# Designing a minibinder for a cupin domain

The target is a cupin domain-containing protein from a Verrucomicrobiota bacterium.

Target sequence: MPDITIKNLDEMERYAGSFQHGQQFFFAGKSLGLCTLGMNAIRMPPHWDHYPEHDHAADNEEELYIPLEGSGTLHAEGHTYPMQRGFLIRVGAATKRKIVPGPEGMTLLVLSNRPDSG

Starting binder sequence: GKHKSKAEQVYEKIKEAFDEYGVDLSEAEEELEEFLEAYAGKKKDADKLQKLMKKVYKVGKDKPDDFFEKVFEILLTLLI

Every structure and binding outcome here is a computed prediction, and none comes from an assay.

1. Do the binder replacements Q9E, K42I and L79A damage binding? Q9 grazes the target's A58, K42 rests against its D116, and L79 touches its F25 while making a backbone hydrogen bond to its N40. They do; predicted binding suffers badly, and the starting design remains the parent, the best design so far. I42 moves to the target's T36, and A79 keeps F25 but loses N40. Shrinking the leucine may loosen the binder's tail, though the other replacements could contribute.

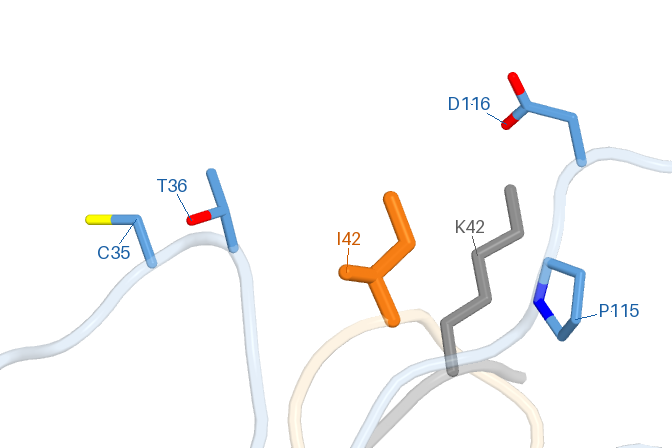
K42I beside the target's T36 and D116, with the old side chain gray, the new one orange and target residues blue. Throughout, dashed lines are the polar contacts of just the one model drawn; a bond that most other predictions lack is treated as absent in the text.

2. Are S5N, Y39L, E73D and L78A a good or bad idea? The binder's Y39 hydrogen-bonds to the target's D59 and E61, and E73 to its H50, while S5 and L78 only brush A58 and H56. A bad idea; predicted affinity drops sharply. L39 has no hydroxyl to offer the acids and loses contact, and the shorter D73 hardly reaches H50. Either lost anchor could explain the fall.

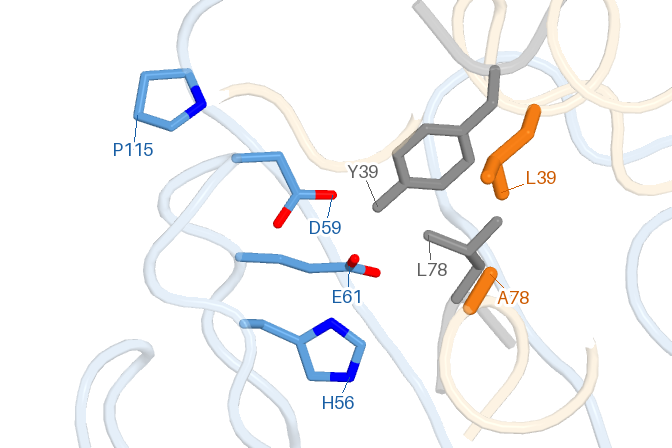
Y39L and L78A near the target's H56, D59 and E61.

3. What do K6Y, Y57F, L76W and T77S do to binding? The binder's K6 bonds to the target's D55 backbone and Y57 to its S18 backbone, while L76 lies against F25 and P52, and T77 against P52 and H54. They greatly weaken predicted binding. Y6 and F57 lose those hydrogen bonds, S77 keeps its neighbors, and W76 trades the target's P52 for Y15. Tryptophan may be too bulky here, but its effect is not isolated.

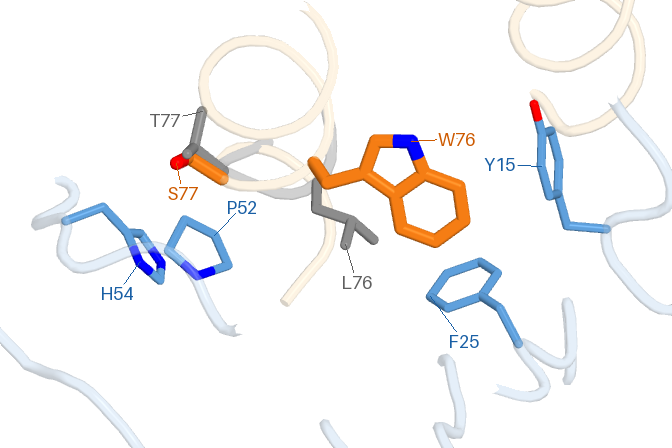
T77S and L76W among the target's Y15, F25, P52 and H54.

4. Do A46E and L49S strengthen binding? Both sit in the binder's third helix against the target's F27, and A46 also meets its K30. No, predicted binding gets weaker. E46 keeps its contacts without forming a salt bridge, and S49 leaves F27 to hydrogen-bond with the target's Y15. The F27 ring probably prefers nonpolar neighbors.

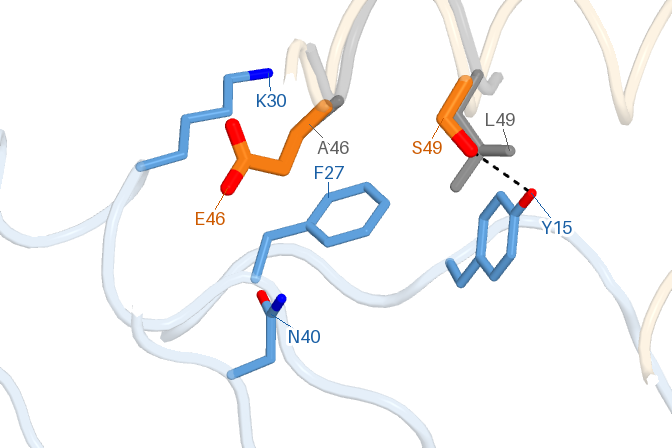
A46E and L49S near the target's Y15, F27 and K30.

5. Do E69K and I80R harm binding? The binder's E69 hydrogen-bonds to the target's Q20. Its terminal I80 nestles against Y51 and V110, with backbone bonds to Y51 and Y65. They do; modelled binding suffers heavily. K69 shifts to the target's F19 and H21, while R80 finds Q23, H54 and H56 but gives up V110 and Y65. The new bonds apparently cannot make up for losing Q20 and putting a charge in a largely nonpolar pocket.

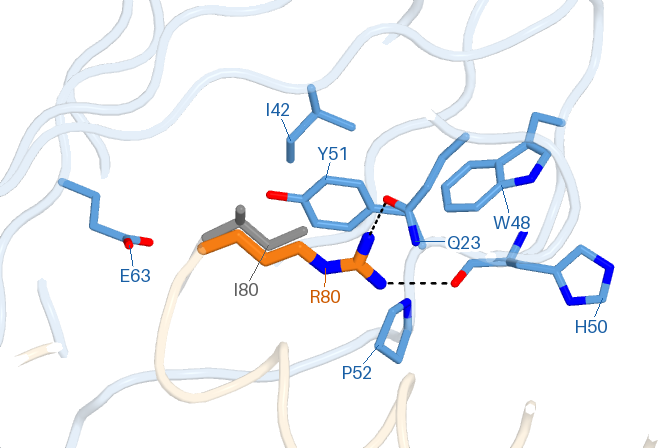
I80R amid the target's Q23, I42, H50 and Y51.

6. Are K6P, K44R and Q50H a good move or a bad one? The binder's K6 bonds to the target's D55 backbone, and K44 pairs with E61 and bonds to S112. Q50 hydrogen-bonds to E13 and the backbone of R14 and A16. A bad one; predicted affinity falls steeply. P6 loses D55, R44 only skims the target's K30, and the binder's H50 keeps E13 but drops the backbone bonds. The binder's K43 takes over E61, yet the overall loss of polar anchoring probably dominates.

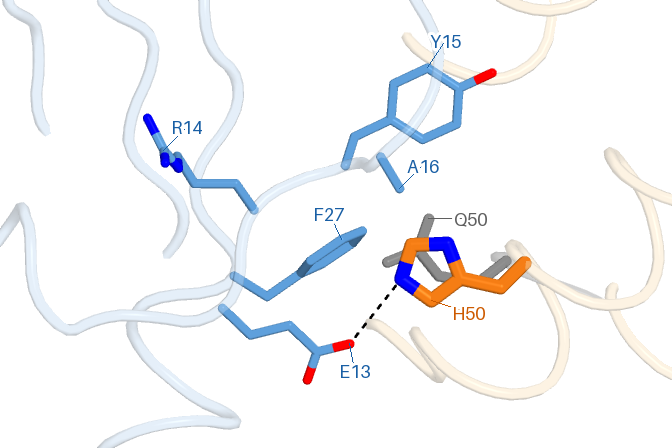
Q50H beside the target's E13, R14, Y15 and A16.

7. How do E73M and L79V affect binding? In the binder's fourth helix, E73 bonds to the target's H50, and L79 meets F25 and N40. They weaken predicted binding. M73 swaps its hydrogen bond for nonpolar contact with the target's F19 and W48, and V79, like A79 earlier, loses the backbone bond to N40. Extra hydrophobic contact seems a poor substitute for these bonds.

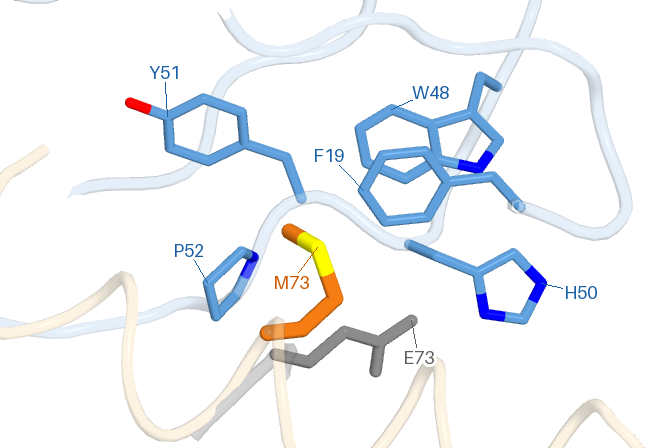
E73M near the target's F19, W48 and H50.

8. Do K6D, Y39R and D47S improve binding? The binder's K6 and Y39 face the target's acidic stretch of D55, D59 and E61, while D47 forms a salt bridge with its K30. No, computed binding gets weaker. D6 bonds to the target's H56 but sits near the like charges of D59 and E61. R39 pairs with E61 but approaches the positive R114, and S47 loses the salt bridge. Repulsion and the missing K30 pairing plausibly outweigh the gains.

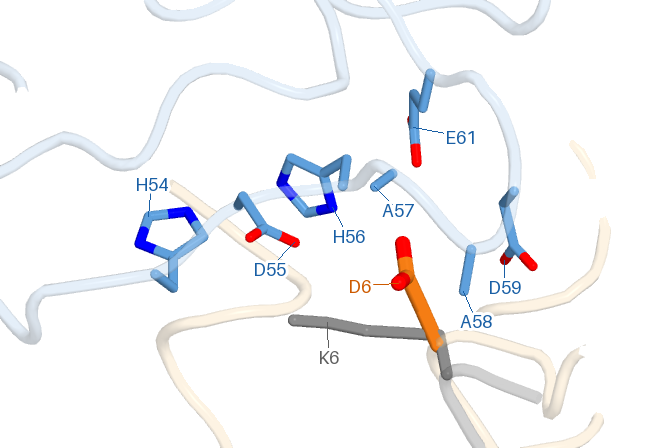
K6D beside the target's D55, H56, D59 and E61.

9. Do A40E and L76M damage binding? The binder's A40 has no lasting target contact, and L76 lies against the target's F25 and P52. They don't; predicted binding improves, and this mutant becomes the parent. M76 keeps both neighbors, E40 grazes the target's R114, and the binder's I80 gains contact with F25 and I42. Flexible methionine may let the tail settle where tryptophan would crowd it, although E40 could also help.

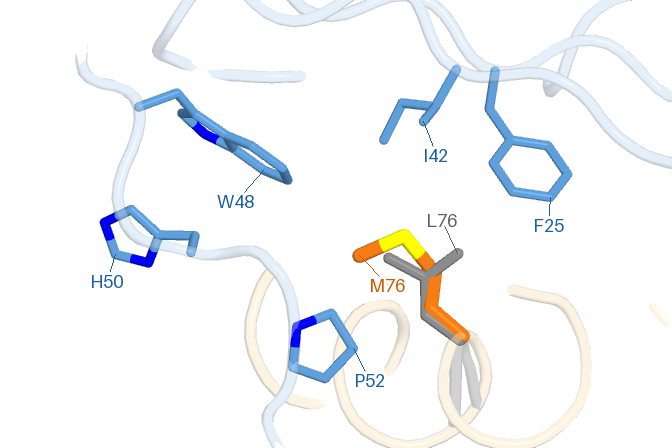
L76M among the target's F25, I42, W48 and P52.

10. Are E33L, K42G, L49V and E69D a good or bad idea? The binder's E33 makes no steady contact, K42 now meets the target's R114 and pairs with D116, L49 touches F27, and E69 bonds to Q20. A good idea; predicted affinity rises, and this is the new parent. V49 stays on F27, and D69 holds the Q20 backbone while adding contact with F19. G42 gives up the salt bridge, and L33 stays clear of the target. The contacts do not clearly explain the gain.

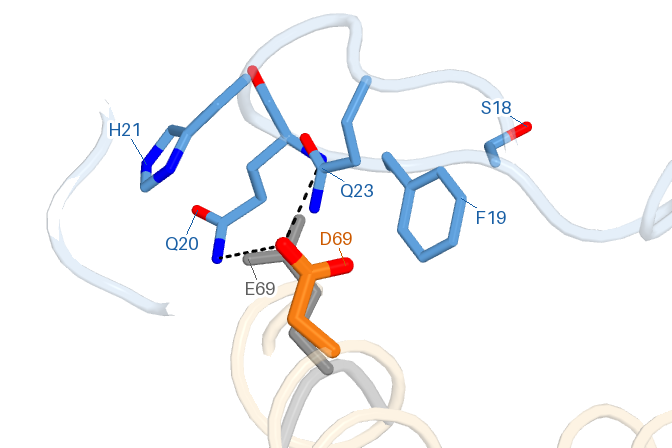
E69D beside the target's F19, Q20 and H21.

11. What do D19K, E37K, K48L and Y57G do to binding? Of these binder residues only Y57 engages the target, touching G17 and bonding to the S18 backbone. Nothing notable; predicted binding holds steady, and the parent stays. None of the new residues makes lasting contact. The tyrosine therefore looks dispensable, which suggests that Y57F was not the main problem in mutant 3.

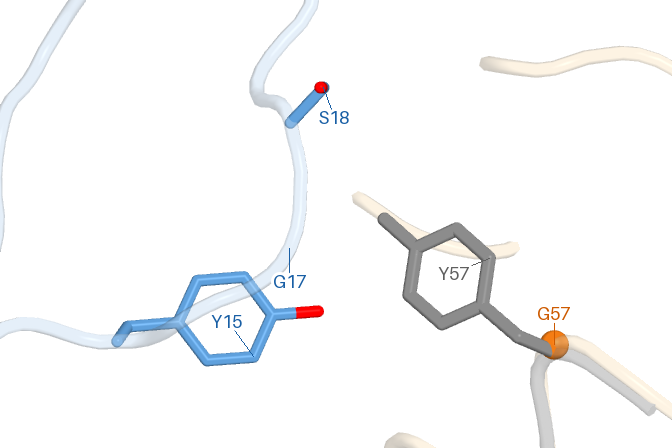
Y57G near the target's Y15, G17 and S18.

12. Do G41K and K70E strengthen binding? Neither binder position has a steady hold on the target. No, predicted binding stays about the same, and the parent is kept. The new side chains also make no lasting contact, which probably explains why their charges matter little. The binder's D66 regains a bond to the target's Q20, without evident benefit.

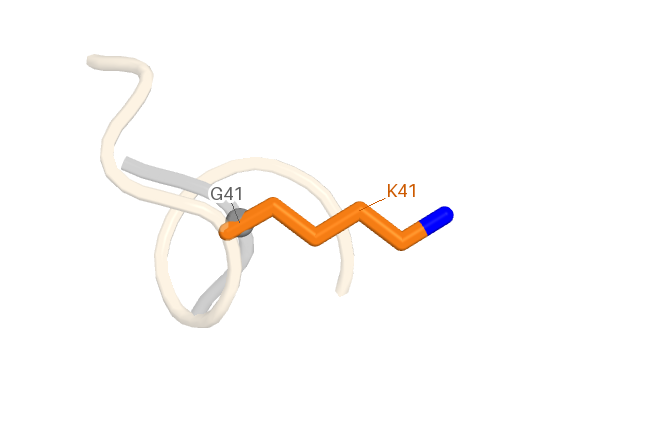
G41K, with no target residue close enough to be drawn.

13. Do D47E, F72Y and E73D hurt binding? The binder's D47 pairs with the target's K30, F72 sits among Y15, F19 and F25, and E73 bonds to H50. They do; modelled binding suffers severely. E47 keeps the salt bridge, but nearby the binder's V49 loses F27 and its Q50 loses E13. Y72 bonds to the target's Q23 and leaves F25, while D73 again lacks the H50 bond. A hydroxyl in the aromatic cluster and a shortened acid are both plausible causes.

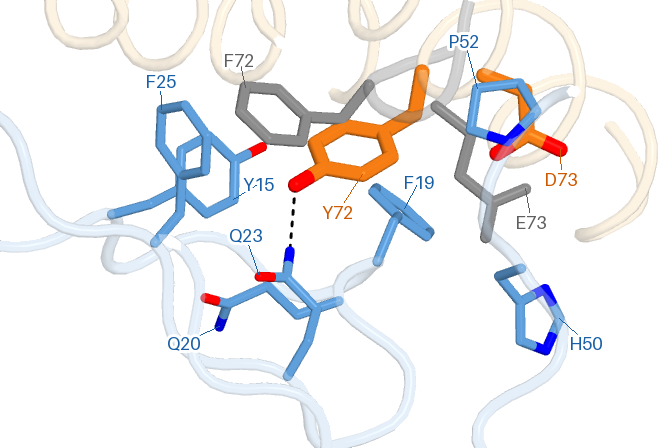
F72Y and E73D near the target's F19, Q23, F25 and H50.

14. Are Y39L and D65H a good move or a bad one? In this parent, the binder's Y39 bonds to the target's D59, lies along R114 and bonds to it through the backbone. D65 touches the target's Q20. A bad one; predicted binding drops. L39 again loses contact, while H65 keeps Q20 and adds a bond to the S18 backbone. The missing tyrosine is the likelier cause.

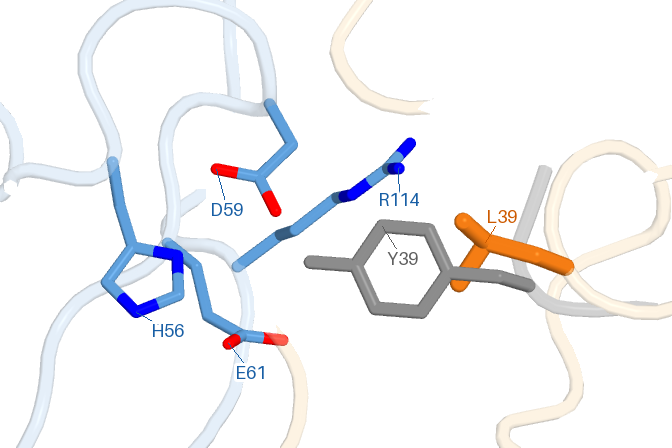
Y39L near the target's D59, E61 and R114.

15. How do K6L, Y57G and D65P affect binding? The binder's K6 meets the target's D55 and D59, Y57 meets G17 and S18, and D65 meets Q20. Hardly at all; computed binding holds steady, and the parent is unchanged. L6 leans on the target's H56, G57 makes no contact, and P65 only brushes Q20. Position 6 apparently needs neither its positive charge nor its bond to D55.

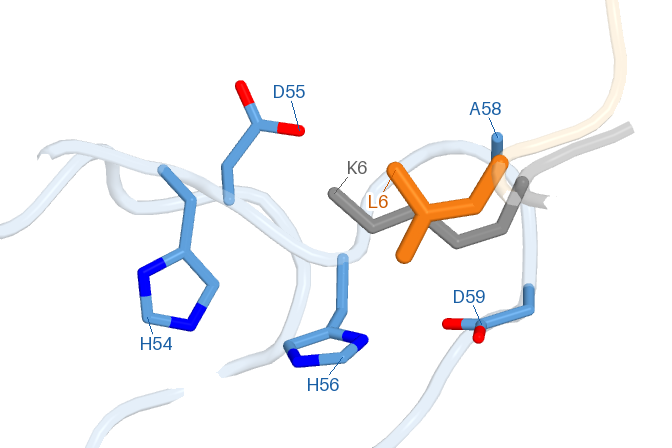
K6L beside the target's D55, H56 and D59.

16. Do Y39Q, D47S, D65Q and F72Y improve binding? The binder's Y39 holds the target's D59 and R114, D47 pairs with K30, D65 touches Q20, and F72 sits in the aromatic cluster. No, predicted binding gets much weaker. Q39 loses contact, Q65 drifts toward the target's H21, and S47 keeps K30 through a hydrogen bond instead of a salt bridge. Y72 again bonds to Q23, this time leaving the whole cluster. The losses at 39 and 72 probably add up.

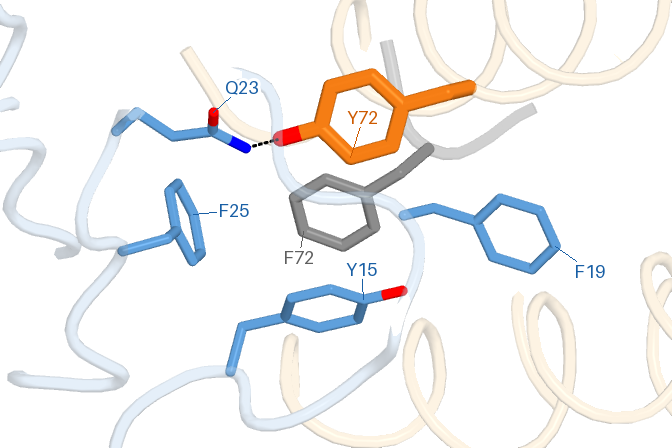
F72Y near the target's Y15, F19, Q23 and F25.

17. Do Y57R, D65P and F68H damage binding? The binder's Y57 meets the target's G17 and S18, D65 touches Q20, and F68 has no steady partner. They don't; predicted binding improves, and this mutant becomes the parent. R57 and H68 both hydrogen-bond to the target's Y15, and H68 also rests against Y15 and F19. P65 touches Q20. Because D65P was part of a neutral mutant, the new grip on Y15 is the likelier source of the gain.

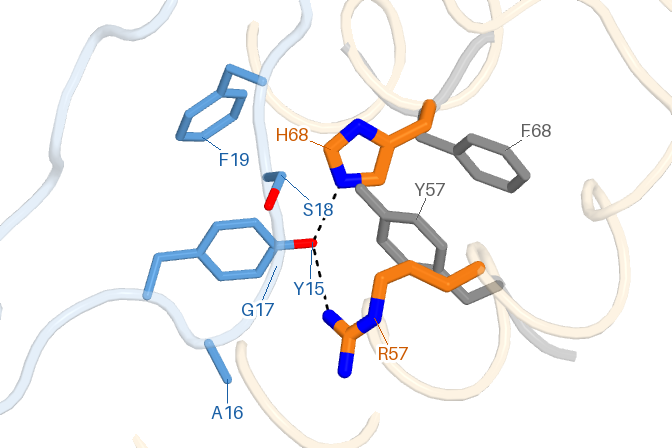
Y57R and F68H around the target's Y15, G17 and F19.

18. Are K6E, Y39N and V49T a good or bad idea? The binder's K6 meets the target's D55 and D59, Y39 holds D59 and R114, and V49 touches F27. A bad idea; predicted affinity drops sharply. E6 bonds to the target's H56 but lies close to the acidic D59 and E61. N39 loses contact, and T49 brings a hydroxyl to the position facing F27. Charge repulsion and the lost tyrosine probably both contribute.

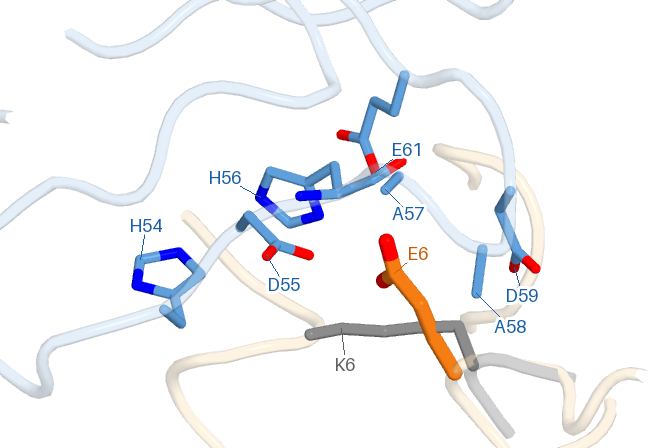
K6E beside the target's H56, D59 and E61.

The best design overall is mutant 17, which is predicted to bind far better than the start and has a confidently modelled interface. It carries A40E and L76M from mutant 9, E33L, K42G, L49V and E69D from mutant 10, and its own Y57R, D65P and F68H.

Final binder sequence: GKHKSKAEQVYEKIKEAFDEYGVDLSEAEEELLEFLEAYEGGKKDADKVQKLMKKVRKVGKDKPPDFHDKVFEILMTLLI

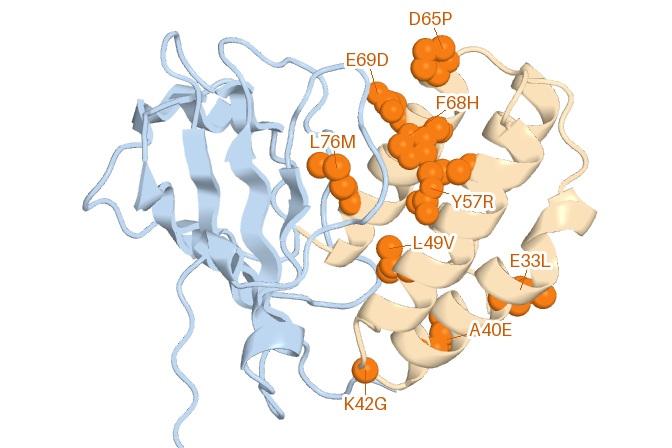
The whole final complex, with the target pale blue, the binder pale orange and side chains that differ from the start as orange spheres.

What does this target want from a binder? Because the replacements came in groups, the preferences at single positions are inferences. The predictions favor nonpolar side chains against the target's aromatic surfaces and pocket. That means the binder's A46 and V49 on F27, F72 among Y15, F19 and F25, a flexible M76 beside I42, W48 and P52, L79 on F25, and I80 against Y51 and V110.

Around this core, they favor polar groups with the right reach. The binder's Y39 serves the target's D59 and R114, K44 serves E61 and S112, D47 serves K30, and Q50 serves E13 and the neighboring backbone. An acid at binder position 69 suits the target's Q20, a full-length glutamate at 73 suits its H50, and R57 and H68 supply hydrogen bonds to its Y15.

The predictions argue against replacing the binder's Y39 or E73, shrinking L79, or putting an acid at position 6 near the target's D59 and E61. They also disfavor mutants with a hydroxyl at binder position 49 or 72, tryptophan at 76, or positive charges at 69 and 80.